A methionine with a tryptophan close by lay at the heart of the binding site on this target, a DUF192 domain-containing protein from Chromatiales. Its partner was a minibinder of 65 residues.

Target sequence: MSRRPAHAGFAHGMAAFGLAALLVFGGPAAAQNTAPSGLPETALEIGGRTLTVEIAADDASRRQGLMFRDELAEDRGMLFVWDRADRRAMWMRNTLIPLDVAFIDGDGEITNVETMAPETTRMHWSAAPIEYALEVNAEWFARHGIEAGDRIPGLDAAREEAARGR

Starting binder sequence: DDDSESNYIDVEVERVGDDPPIKTEDPEIRAKIKLVGEKDGYLTYRIPKSLFDSGIRLRDLFRRD

Predicted complex (target, then binder):
């Protein structure tokens, strides 16, 4: 039942993405397009490293974010994707681990990086209109020499991957 | 158990200038947004949890000017 758009009749009643996705075997992380959470995922090359990101491209997945996760592997993150550039805010409601976020405009340029403490409800604003946000473990950007003004490649491909997983 | 906690969320918003950073013009929603503190350049607003659970976004309530 691998996928083709043609089987769309299954998706609705299968709200439990996780069950079907759990049968997908990866071994080393290569060609899987679906995380255990059921979200699409892809690899980004950032600062000479490969980061595997889950892609939150709809309202429900963006609102959930990394809520209730008790860990995030050092080589993993979450990429938030919006259809329109706008100033946006994030917070750490129900988010149990410390994170940093890079807010990223439509050209792939990081507008600002914010450090976010777990379980806080402080609003963290993008410094300019953005189409992406990338959440990683706290201090990850600093450890890898990534800062505002840097450009993240591969975001168009990530958006395409999210569209295929819908 | 503290039943008041289950109904409200405190949101920290950066102070910018002298005006309250409240964006929404809906008077019923504005009446539910209570300033409860200020520290280190942030204002703390107490807001019913139900506003956020119903799909309202932070940027619908607050502005950054």
């Amino acid at each position: 039942m691998s996928r083709r758009p043609a089987h769309a009749g299954f998706a609705h009643g299968m709200a439990a993405f996780g069950l079907a996705a759990l049968l997908v075997f990866g071994g080393p992380a290569a060609a899987q397009n679906t995380a255990p959470s059921g979200l699409p995922e892809t690899a980004l090359e950032i600062g000479g490293r490969t980061l595997t990101v889950e892609i939150a491209a709809d309202d429900a997945s963006r609102r959930q974010g990394l809520m209730f996760r008790d860990e995030l592997a050092e080589d993993r993150g979450m990429l938030f994707v919006w259809d329109r550039a706008d100033r946006r805010a994030m917070w750490m409601r129900n988010t149990l681990i410390p994170l940093d976020v890079a807010f990223i405009d439509g050209d792939g340029e990081i507008t600002n990086v914010e450090t976010m403490a777990p379980e806080t409800t402080r609003m963290h604003w993008s410094a300019a209109p953005i189409e992406y946000a990338l959440e990683v473990n706290a201090e990850w950007f600093a450890r890898h020499g990534i800062e505002a003004g840097d450009r993240i490649p591969g975001l168009d491909a990530a958006r395409e991957e999210a569209a295929r997983g819908r | 158990d503290d039943d008041s906690e289950s109904n409200y969320i405190d949101v920290e918003v950066e102070r910018v200038g002298d005006d309250p950073p409240i964006k929404t013009e809906d008077p019923e929603i504005r009446a539910k947004i209570k300033l409860v503190g200020e520290k280190d350049g942030y204002l703390t607003y107490r807001i019913p949890k139900s506003l956020f659970d119903s799909g309202i976004r932070l940027r619908d309530l607050f502005r950054r000017d």

All structures and binding outcomes described here were predicted by computer, and none was measured.

That methionine, Met123, shared a target loop with Thr121, Arg122 and Trp125, while another loop supplied Trp91 and Arg93. The binder's first strand ran alongside Thr121 to Met123, its third strand reached Arg122, and its second helix and the following loop covered Trp91, Met123 and Trp125. Each step made substitutions in the best design so far, called the reference, and was judged against it.

The first step was F62L, and for this variant the predicted strength of binding shrank sharply. In the binder's loop, Phe62 had rested against the target's Met123, whereas the leucine variant could not be placed reliably on the target. Aromatic rings pair well with methionine sulfur, and a smaller aliphatic side chain probably could not reproduce that fit.

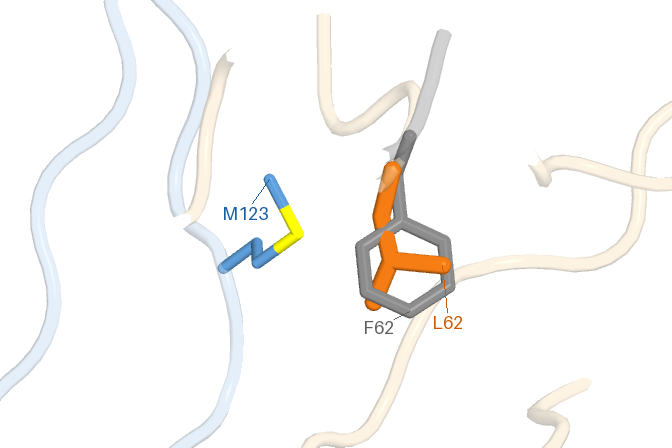
F62L beside the target's Met123, with the old side chain in gray, the new one in orange and the target residue in blue. Each close-up shows one of several predicted models, with close polar atoms joined by dashes; the description keeps to bonds found in a majority of the models.

Given L58P, modelled binding to the target rose greatly. Both leucine and proline at this loop position lay against the target's Trp91 and Met123, but the binder's Gly55 now gained a backbone hydrogen bond to the target's Arg63. Proline restricts the backbone, so it may have held the loop in a useful shape while still offering a nonpolar surface. This variant became the reference.

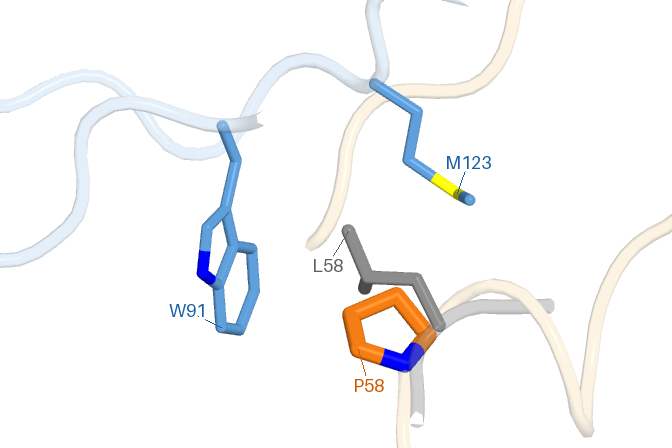
L58P with the target's Trp91 and Met123.

With F62Y, the binder was predicted to hold the target far less firmly. Tyrosine retained the ring that had met the target's Met123, yet no dependable arrangement of the complex emerged. Its added hydroxyl may have lacked room or a polar partner. Together with the leucine result, this suggested a close requirement for phenylalanine.

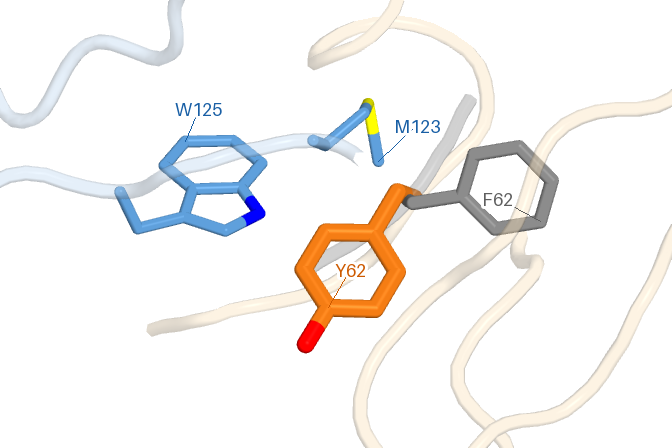
F62Y near the target's Met123 and Trp125.

Following V11Y, the computed complex was much less stable. Val11, on the binder's first strand, had touched the target's Met123, and with tyrosine the binding mode became uncertain. Valine is compact and well suited to strands, and a large ring with a polar tip plausibly did not fit where the two chains ran so close.

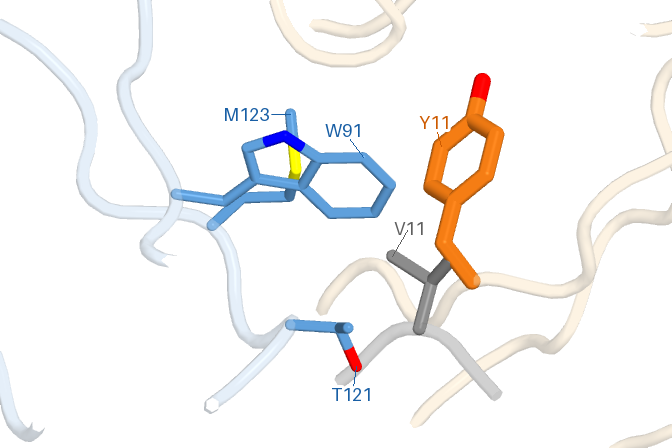
V11Y among the target's Trp91, Thr121 and Met123.

The next step, E12M/G55E, gave what was expected to be a far poorer binder than the reference. On the first strand, Glu12 had made backbone hydrogen bonds with the target's Thr121 and Met123, while its side chain lay along Arg122 and formed a salt bridge with it. The binder's Gly55 had bonded to the target's Arg63. The variant had no trustworthy placement, and either the lost charge or the loss of glycine's flexibility in the loop could have been responsible.

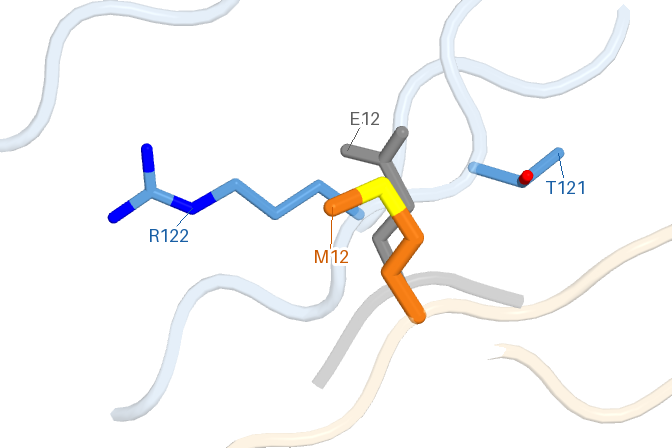
The E12M substitution with the target's Thr121 and Arg122.

According to the prediction, Y42A made the binder much worse at holding the target. Tyr42, on the third strand, had leaned against the target's Arg122, which alanine scarcely reached. A new contact between the binder's Val13 and the target's Met123 did not compensate. An aromatic face is a good partner for arginine's flat, positive end, and losing it was the likely cost.

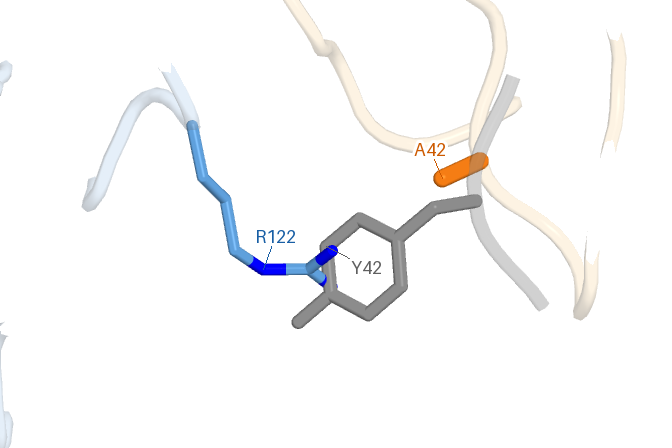
Y42A beside the target's Arg122.

For the V11Y/E12W variant, computed binding strength fell steeply. Two bulky rings replaced the first-strand side chains that had met the target's Met123 and Arg122, and the complex could not be modelled with confidence. Since V11Y alone had already been damaging, this step said little about tryptophan at position 12.

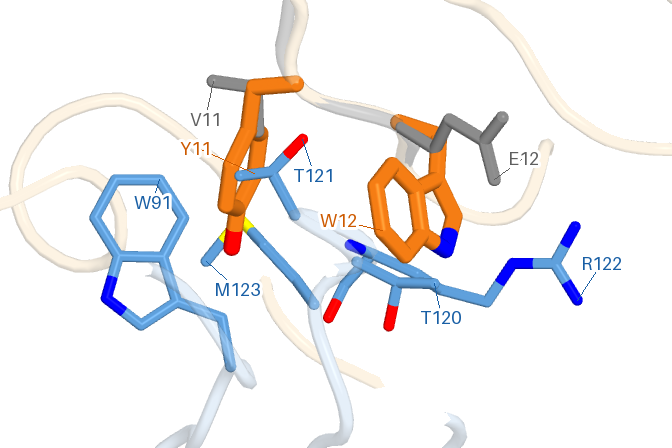
V11Y/E12W with the target's Trp91, Thr121, Arg122 and Met123.

Predicted binding, given E12H, dropped a long way. No reliable bound structure was obtained, and this time the binder's Glu12 was the only residue changed. Histidine can make hydrogen bonds but carries no negative charge, which pointed to the salt bridge with the target's Arg122 as the missing feature.

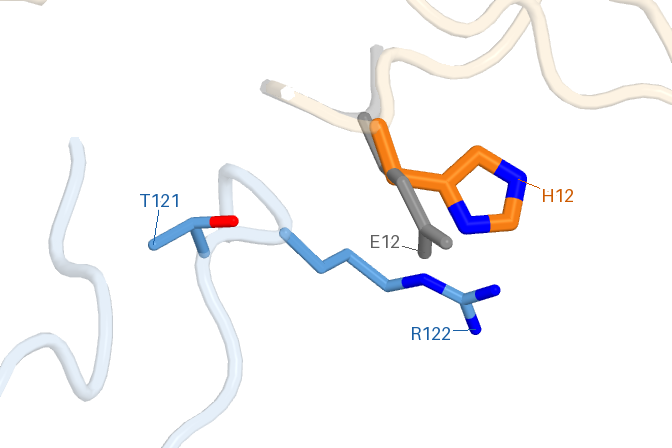
E12H next to the target's Thr121 and Arg122.

With R59L, the modelled binder held the target about as firmly as before. In the binder's loop, Arg59 had formed a salt bridge with the target's Asp86, bonded to the backbone of Arg87 and lain against Trp125, but it also sat near the positive Arg84 and Arg88. Leucine kept only the Trp125 contact. The lost attractions and the relieved repulsion may have roughly cancelled, and the reference stayed unchanged.

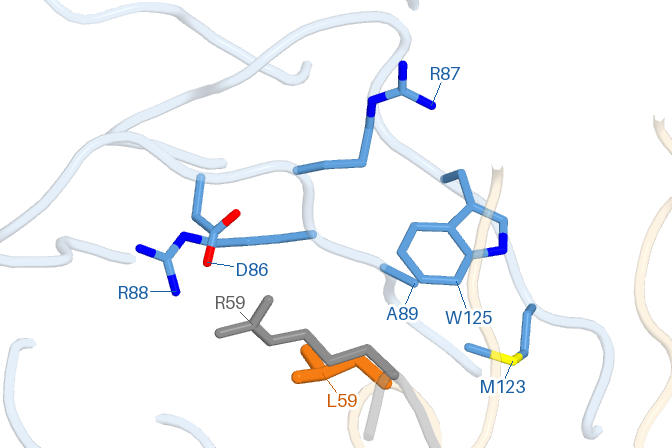
R59L near the target's Asp86, Arg87, Arg88 and Trp125.

Following E12A, the complex was predicted to be far less stable. Alanine removed the carboxylate and most of the side chain that had run along the target's Arg122, leaving the binder's position in doubt. Because a small residue also fared badly here, crowding alone was unlikely to explain the results at position 12.

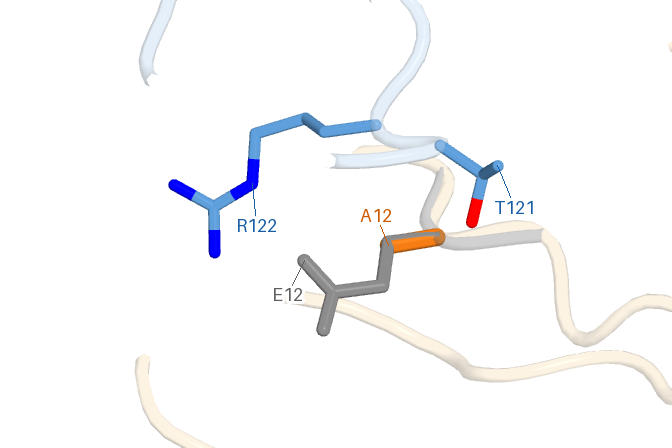
E12A with the target's Thr121 and Arg122.

Y42W/R59S yielded a better predicted binder than the reference. Trp42 kept an aromatic face against the target's Arg122, and Ser59 still touched the target's Trp125 while shedding arginine's attractions and repulsions. Elsewhere, the binder's Gly55 lost its bond to the target's Arg63, and the binder's Arg57 came near the like-charged target Arg62. The broader ring may have helped, but neither substitution was tested alone, so neither could be credited. Both were carried forward alongside L58P.

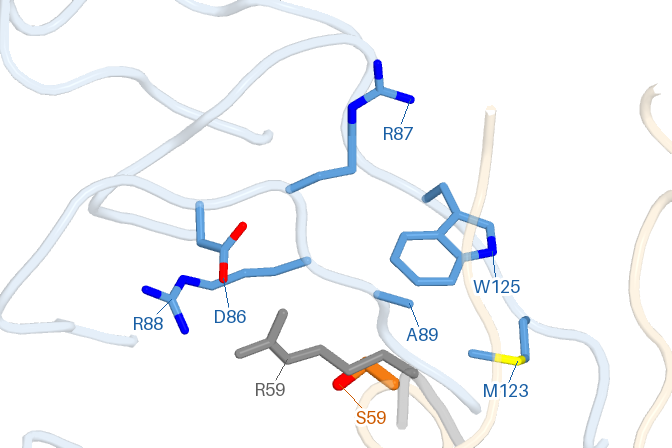
The R59S substitution near the target's Asp86, Arg87, Arg88 and Trp125.

By the prediction, V11N left the binder far worse at holding the target. Asn11 gave up valine's contact with the target's Met123, instead touching Trp91 and hydrogen bonding to the backbone of Thr121. The binder's Ile9 also lost contact with Thr121, and its Asp53 lost a salt bridge with the target's Arg93. Considered with tyrosine, this implied that position 11 needed to be both compact and nonpolar.

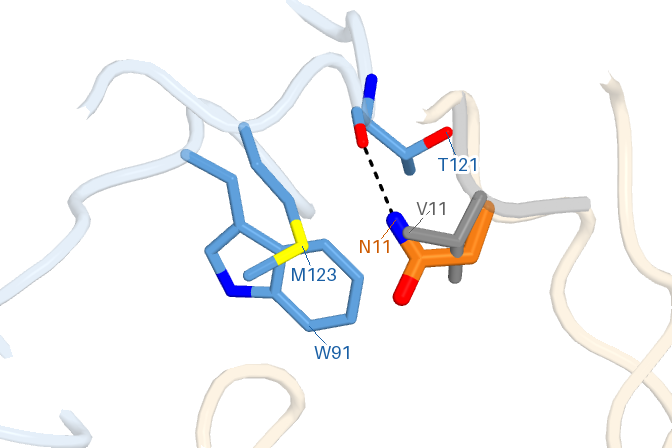
V11N among the target's Trp91, Thr121 and Met123.

For the E12V variant, the expected strength of binding shrank greatly. Valine preserved the backbone hydrogen bonds to the target's Thr121 and Met123 and still lay against Arg122, while the binder's Val13 gained contact with Met123. The salt bridge, however, was gone. With the strand pairing intact, this was good evidence that glutamate's charge itself mattered.

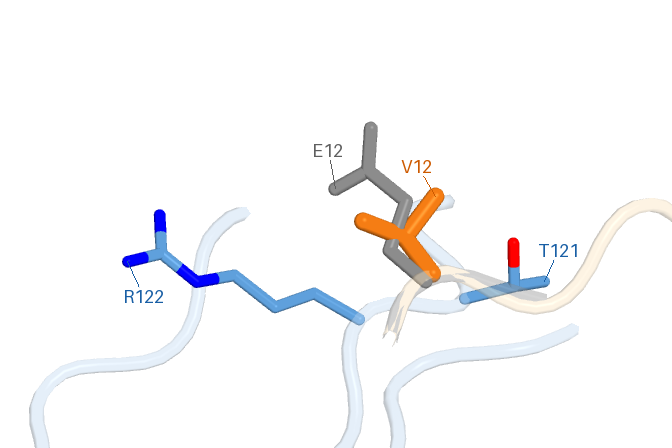
E12V beside the target's Thr121 and Arg122.

Given W42Q, computed binding dropped sharply. Glutamine on the third strand still touched the target's Arg122 and even made a hydrogen bond to it. As with alanine, the absence of a ring seemed decisive, since a flexible polar side chain offers arginine no comparable surface to lie against.

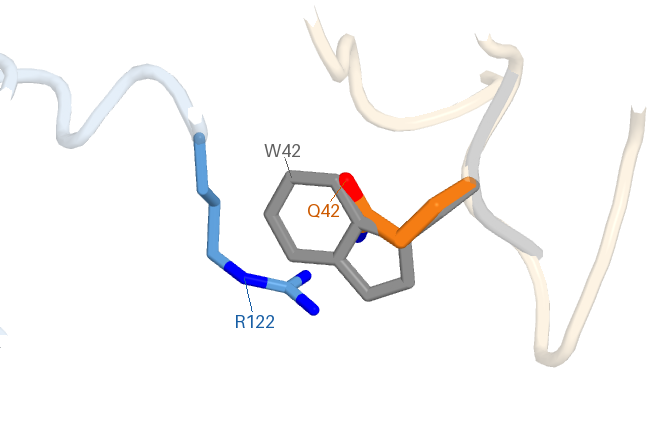
W42Q with the target's Arg122.

With R57H, the binder was predicted to hold the target more firmly. Arg57, in the binder's loop, had formed a salt bridge with the target's Asp59, but it also lay near the target's Arg62 and against Arg63. Histidine left those contacts and only grazed the target's Ala89 and Trp91, while the binder's Val13 came against Met123. Histidine's own contacts hardly explained the gain, which may have reflected relief from charge repulsion. This variant became the reference.

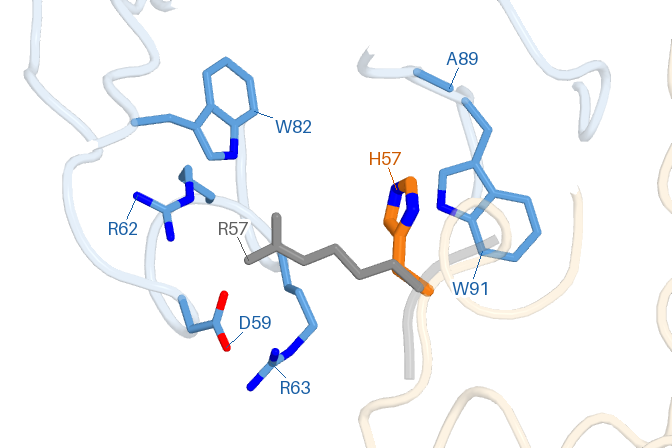
R57H with the target's Asp59, Arg62, Arg63, Ala89 and Trp91.

Following P58V, the modelled complex was much less stable. Valine touched the target's Trp91 and Met123 just as proline and leucine had, so the contacts did not account for the difference. That both alternatives ranked well below proline supported the idea that its ring shaped the binder's loop.

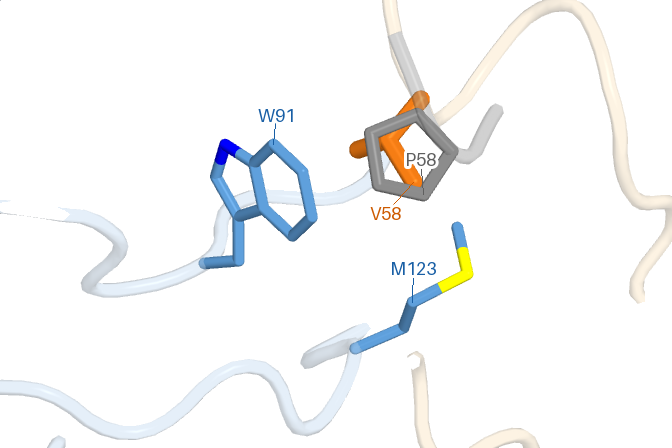
P58V against the target's Trp91 and Met123.

The best design overall carried Y42W/R57H/L58P/R59S. It was predicted to bind far better than the starting binder, and its interface was modelled with confidence.

Final binder sequence: DDDSESNYIDVEVERVGDDPPIKTEDPEIRAKIKLVGEKDGWLTYRIPKSLFDSGIHPSDLFRRD

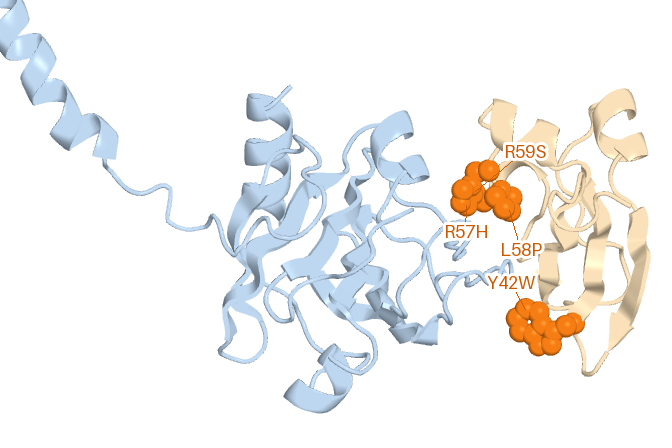
The whole final complex, with the target in pale blue, the binder in pale orange and the side chains that differ from the start as orange spheres.

Overall, the predictions favored a binder that paired a strand with the backbone of the target's Thr121 and Met123 and enclosed the methionine in closely fitting nonpolar side chains: a compact Val11, an aromatic Phe62 and a rigid Pro58, which also met the target's Trp91. The target's Arg122 was best served by a negative charge from Glu12 together with an aromatic ring, tryptophan or tyrosine, at binder position 42. Ile9 and Phe52 of the binder also covered Trp91, although neither was varied.

Near the target's arginine-rich patches, the predictions preferred histidine to arginine at binder position 57 and accepted neutral leucine or serine at 59. The changes to avoid were bulk or polarity at 11, loss of the charge at 12, loss of the ring at 42, and even conservative-looking replacements for Pro58 or Phe62.